Q: How can a small helical binder grip a site where leucines and other greasy side chains lie among charged residues and exposed loop backbone?

A: It has to cover the nonpolar patches without crowding them or stranding polar groups. Here the target is a ferritin-like diiron domain-containing protein, and the binder has 71 residues. All structures and outcomes are computed, not measured.

Q: These are the sequences.

Target: MKKIQDELILLLNQALRLEHAARIQYLAHAEMLKGVNAEALIERLQEIASDEEKHEKTFRTLIGDYLGGEPTMELAVTHRAQELPAILDINLKGEKEAIDFYKQIYRKIVDNKDSFPYCFEALEHGVRHIILDEEEHVAELSLLIGK

Starting binder: GESRSSRLFSAANLSLLEARLASLRRNKGAFKDKRRRRIVRSMIRYFRRMNAPAGNKRAEALLDEAERLLR

Where do they meet?

A: The binder's first helix lies along target Pro85 and Leu143 to Gly146. Its third helix runs from target Glu47 and Arg44 to the loop around Val36. Each round alters the binder and is compared with the parent sequence, the best design up to then.

Q: What comes of the first round, A19G+R36L+I44V?

A: The predicted effect is strongly negative, with no reliable placement of the binder. In the parent sequence, binder Ala19 grazes target Ile145 and Gly146, Arg36 rests against target Leu143, and Ile44 has no lasting partner. No single change can be blamed.

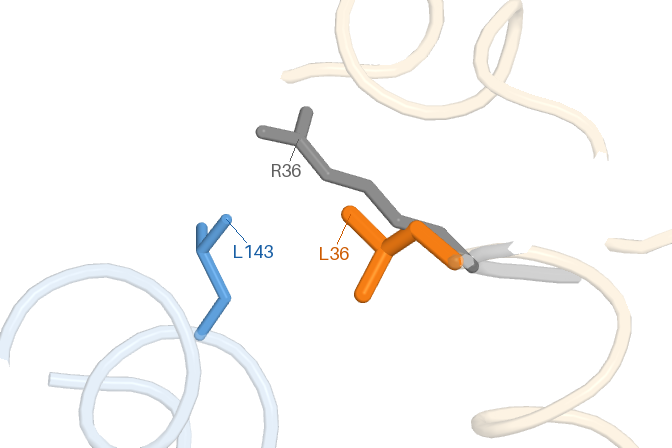
R36L beside target Leu143, with the old side chain gray, the new one orange and target residues blue, as in all close-ups. Throughout, dashed lines are the polar contacts of just the one model drawn; some don't hold up in repeat predictions, and the text doesn't count them.

Q: And N13E+A19T+S42K?

A: Again the predicted effect is strongly negative, and the binding mode becomes uncertain. Binder Asn13 ordinarily touches target Pro85, while Ser42 nestles against target Ala38 and Ala40, hydrogen-bonding to the latter's backbone. Lysine may be too long there, though either companion change could be responsible.

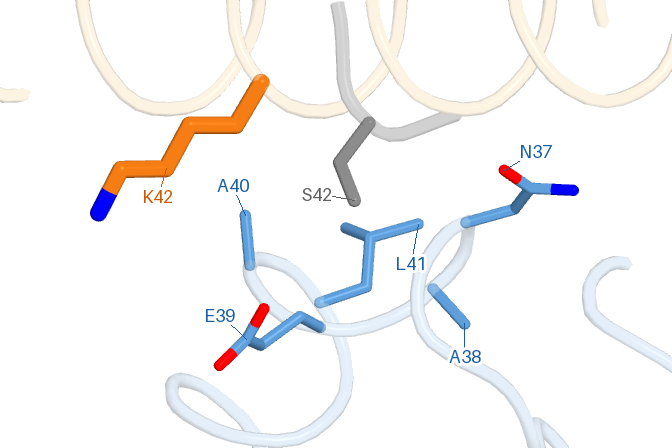
S42K with target Asn37 through Leu41.

Q: What does R45S do?

A: Its predicted effect is neutral, so the parent sequence stays. Serine gives up the arginine's hydrogen bond to the backbone of target Asn37 but still touches that residue, suggesting the bond is dispensable.

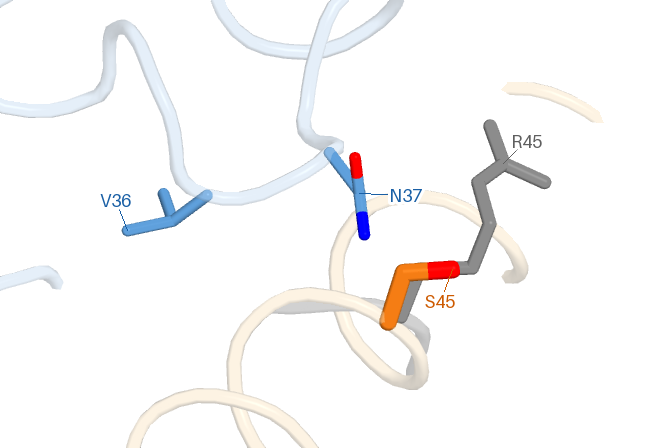
R45S near target Val36 and Asn37.

Q: How about I39F?

A: It has a large negative predicted effect. Phenylalanine meets the same target residues as isoleucine, Ala40, Arg44 and Leu144, and binder Met43 even gains target Leu41. The contacts don't explain the loss; perhaps the rigid ring fits poorly.

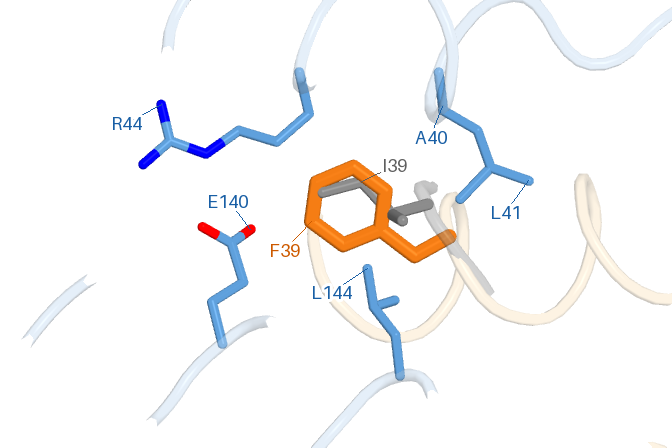
I39F among target Ala40, Arg44 and Leu144.

Q: What follows from R4E+A19L+F31Y?

A: The predicted effect is negative. Binder position 4 stays clear of the target, and Tyr31 keeps phenylalanine's contact with target Leu143. Leu19 presses on target Ile145, which alanine only brushes. Crowding is possible, but this round doesn't isolate it.

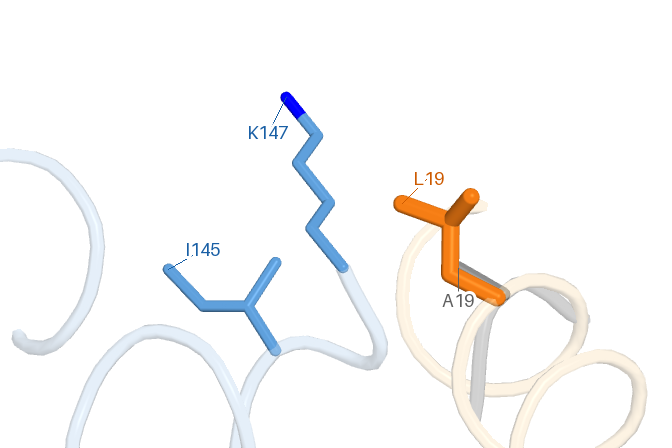
A19L near target Ile145 and Lys147.

Q: What happens with Y46F?

A: The predicted effect is sharply negative, leaving no dependable model of the complex. Binder Tyr46 lies against target Leu33, Val36 and Leu84 and hydrogen-bonds to the Leu84 backbone. Phenylalanine lacks only the hydroxyl, so that bond probably anchors the ring.

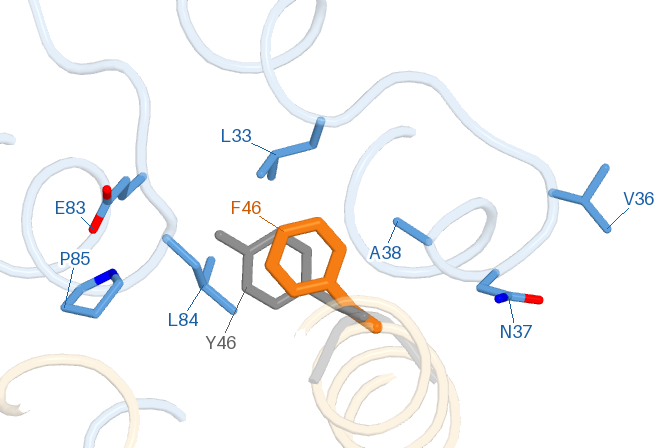
Y46F with target Leu33, Val36 and Leu84.

Q: And A19V?

A: This change has a strongly negative predicted effect. Valine bears on target Gly146, where alanine makes only light contact, and binder Leu16 loses target Leu88. The branched side chain may prop the first helix away from the surface.

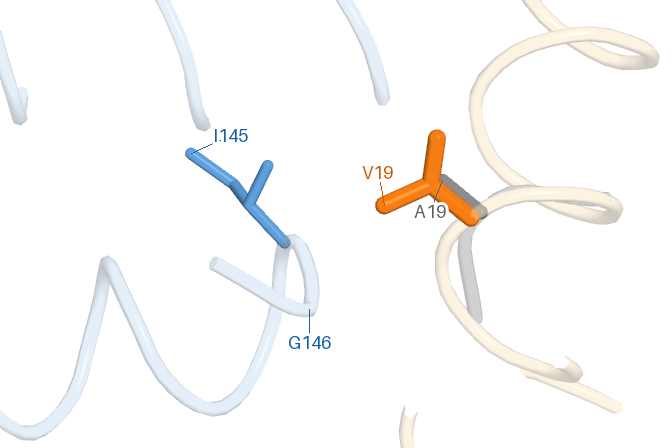
A19V beside target Ile145 and Gly146.

Q: How does N13H+R20W+M43W fare?

A: Its predicted effect is negative. Binder His13 adds target Glu83, and Trp43 adds target Leu41 and Leu88. Trp20 still touches target Leu144 but lacks arginine's hydrogen bonds to the backbone there and at Leu143. Binder Arg36, Ile39 and Ser42 each lose a contact, so the added bulk may disturb the fit nearby.

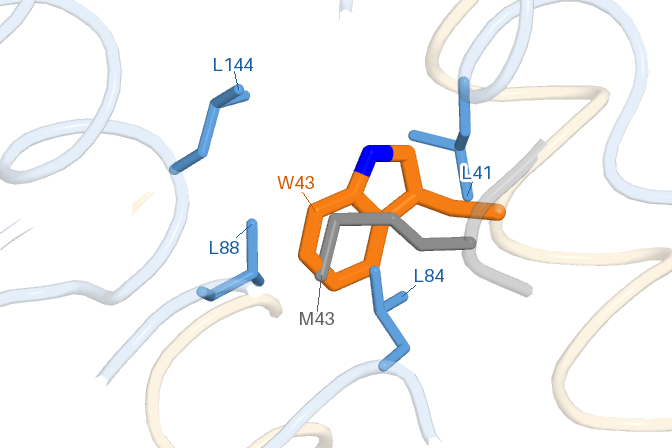
M43W among target Leu41, Leu84, Leu88 and Leu144.

Q: What about L16V+I39M+R45K?

A: Here the predicted effect is negative. Binder Leu16 spans target Leu84, Pro85, Leu88 and Ile145, whereas valine reaches only Pro85. Met39 keeps isoleucine's partners, but Lys45 and Ser42 lack the parent sequence's hydrogen bonds to target Asn37 and Ala40. Lost nonpolar cover at 16 is a plausible, unproven cause.

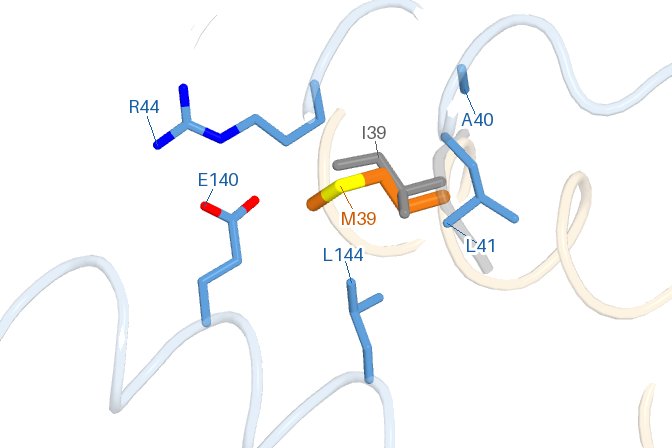
I39M with target Ala40, Arg44 and Leu144.

Q: What does R20L bring?

A: A large positive predicted effect, making this the new parent sequence. Leucine stays against target Leu144 while surrendering arginine's backbone hydrogen bonds. Binder Ser23 now bonds to the backbone of target Leu143, and binder Asn27 touches that residue too. A compact, uncharged side chain probably suits this greasy spot and lets its neighbors settle in.

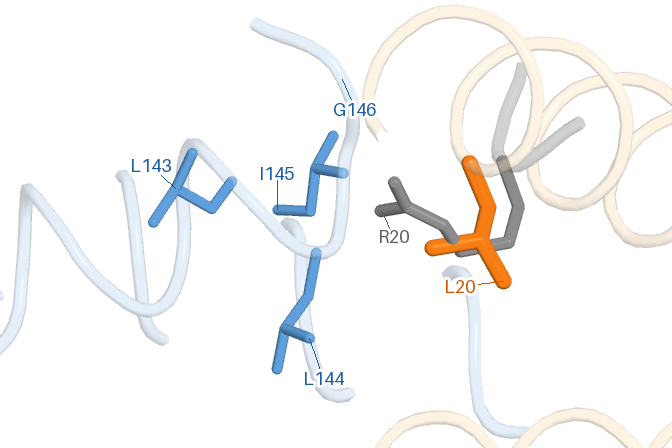
R20L beside target Leu143 through Gly146.

Q: And R26K+V40I+R45I?

A: The predicted effect is negative. Binder Lys26 loses arginine's faint contact with target Gly146, and Ile40, like valine, only skims target Leu144. Ile45 touches target Asn37 without the hydrogen bond. These small differences identify no clear culprit.

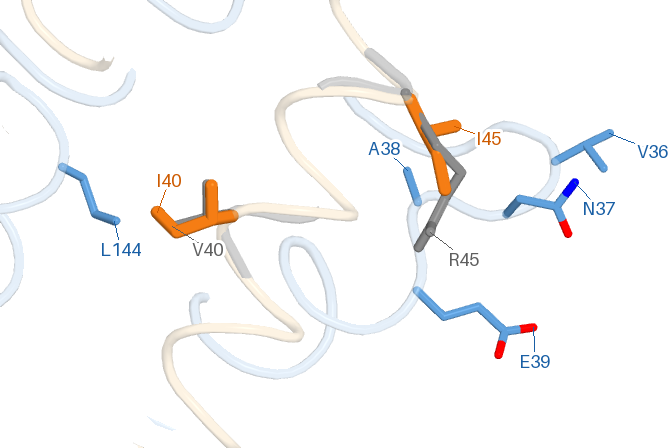
R45I and V40I with target Val36 through Glu39 and Leu144.

Q: What comes of L20Y?

A: Its predicted effect is strongly negative. Tyrosine still meets target Leu144, but the binder shifts: its Ala30 and Arg36 lose target Leu143, and its Ile39 loses target Arg44. The ring seems too bulky for the space leucine fills.

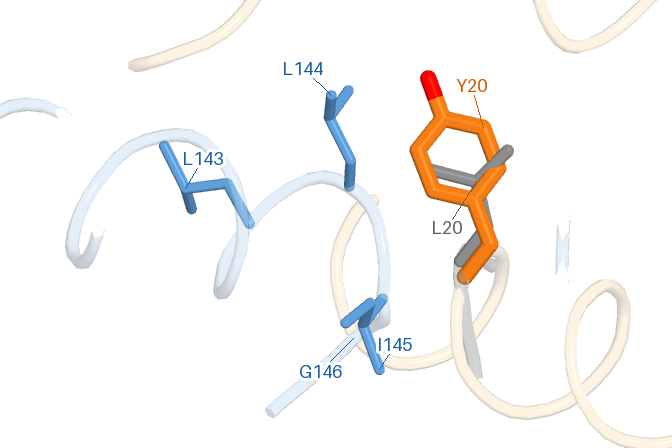
L20Y beside target Leu143 through Gly146.

Q: How does A19G+I39V+R45S turn out?

A: The predicted effect is positive, and all three changes enter the parent sequence. Binder Gly19 still grazes target Ile145 and Gly146, Val39 keeps target Arg44 and Leu144 but releases Ala40, and Ser45 touches target Asn37 without arginine's hydrogen bond. Binder Ser42 gains a bond to the target's Ala38 backbone, and Met43 reaches target Leu41. Smaller side chains may allow closer seating, but none earns individual credit.

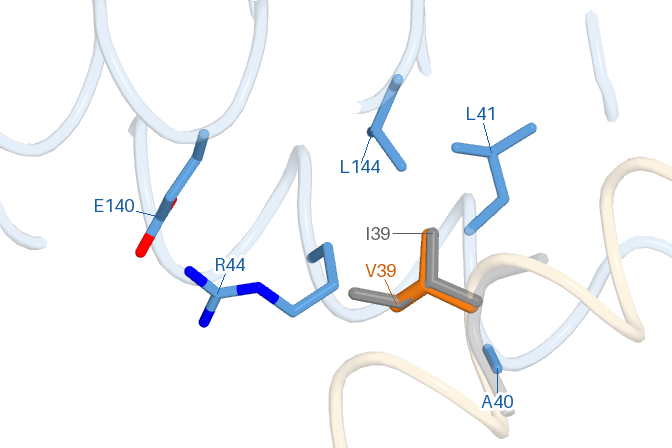
I39V among target Ala40, Arg44 and Leu144.

Q: What about S15D?

A: Neutral is the predicted effect, and the change is not kept. Neither serine nor aspartate holds a contact with the target, so the new charge apparently matters little.

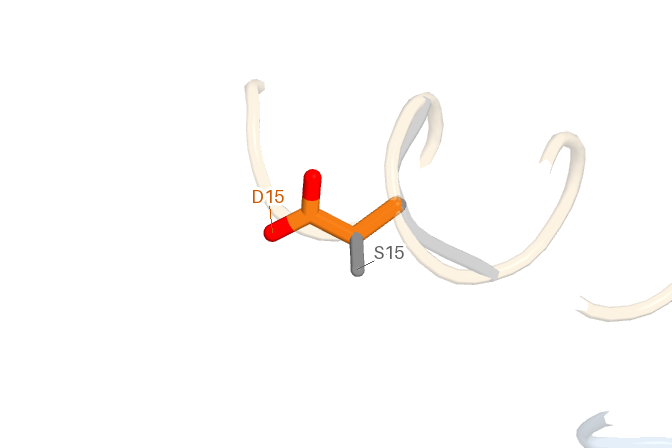
S15D, with no target residue close enough to draw.

Q: And G19L?

A: The predicted effect is strongly negative, and the binder finds no well-defined position. Leucine adds considerable bulk where glycine just brushes target Ile145 and Gly146. Together with A19V, this suggests very little room.

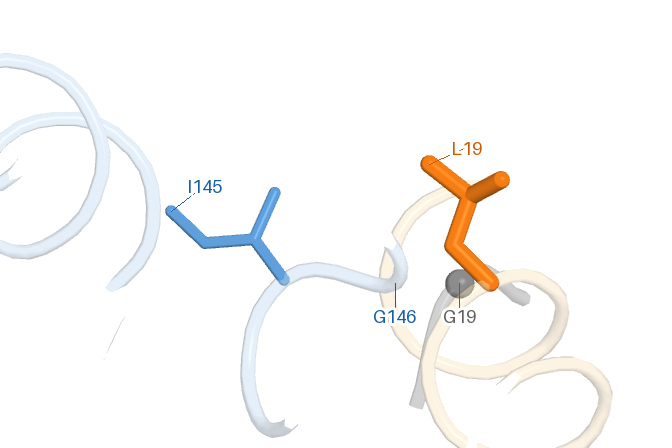
G19L beside target Ile145 and Gly146.

Q: What does N13D+S42A+M50R do?

A: On balance the predicted effect is neutral, so the parent sequence stands. Binder Asp13 exchanges contact with target Pro85 for a position near the like-charged Glu83. Ala42 loses serine's bonds to the target backbone at Ala38, Glu39 and Leu41. Arg50 trades methionine's contact with target Val36 for a salt bridge to Glu83. Gains and losses may cancel.

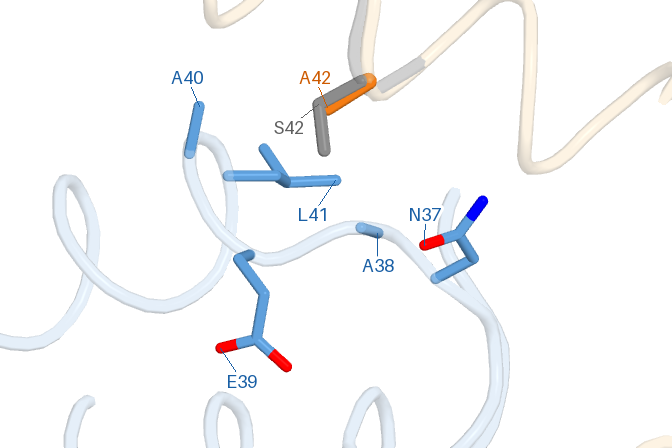
S42A with target Asn37 through Leu41.

Q: How about R35L?

A: It is not adopted, as the predicted effect is neutral. Binder Arg35 forms a salt bridge with target Glu47 but also lies near the positive target Arg44; leucine engages neither. Attraction and repulsion perhaps offset each other.

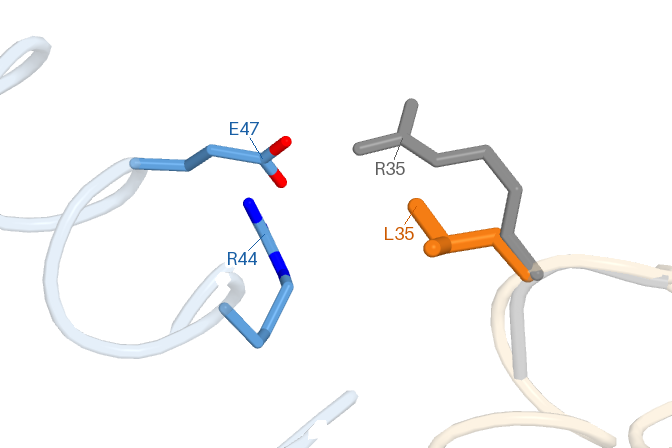
R35L near target Arg44 and Glu47.

Q: What follows from L16R+Y46R+R49H?

A: A large negative predicted effect, with no trustworthy arrangement of the pair. Arginines replace binder Leu16 and Tyr46, which both cover nonpolar surface around target Leu84. Histidine replaces binder Arg49, which touches target Val36 and bonds to the Gly35 backbone. Burying charge would be costly, though the three changes cannot be separated.

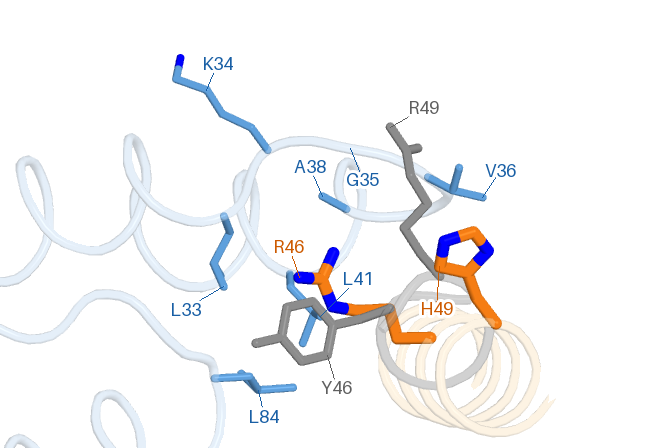
Y46R and R49H with target Leu33 through Val36 and Leu84.

Q: And N13F+L20V+R49N?

A: The predicted effect is negative. Binder Phe13 adds target Glu83 alongside Pro85, and Val20 retains target Leu144. Asn49 lacks the bond to target Gly35 and only grazes target Val36, which binder Met50 also loses. A looser hold on that loop may contribute.

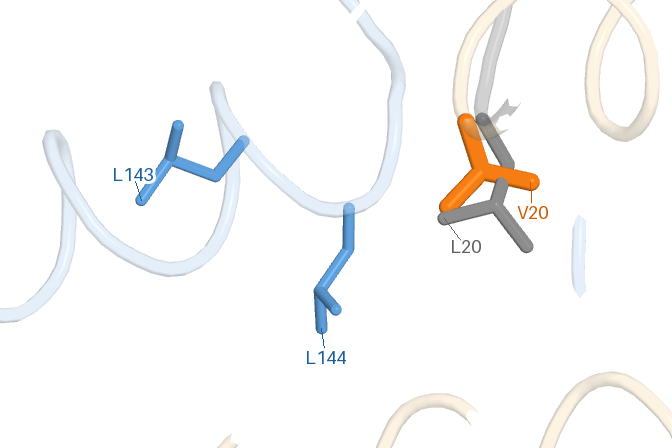
L20V beside target Leu143 and Leu144.

Q: Which design is best overall?

A: The one carrying A19G+R20L+I39V+R45S. It has a confidently modelled interface, and its predicted effect relative to the start is strongly positive.

Final binder: GESRSSRLFSAANLSLLEGLLASLRRNKGAFKDKRRRRVVRSMISYFRRMNAPAGNKRAEALLDEAERLLR

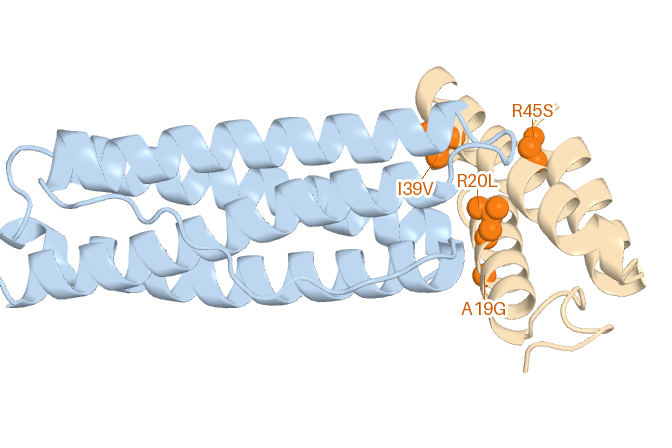
The final complex, with the target pale blue, the binder pale orange and side chains that differ from the start as orange spheres.

Q: So what does this target want from a binder?

A: The predictions favor a close, largely nonpolar fit secured by hydrogen bonds to the target backbone. Single changes give the clearest guidance: tyrosine with its hydroxyl at binder position 46, against target Leu84; leucine rather than arginine or tyrosine at 20, against target Leu144; and glycine or alanine at 19, facing target Ile145 and Gly146. At 39, they favor valine or isoleucine and disfavor phenylalanine.

Less directly, they support keeping binder Leu16 and Met43 over the target's leucines, a small residue at 42, and Arg49 on the loop at target Gly35 and Val36. Binder positions 15, 35 and 45 tolerate the single changes tried. The main things to avoid are bulk at 19, aromatic rings at 20 and 39, and loss of the hydroxyl at 46.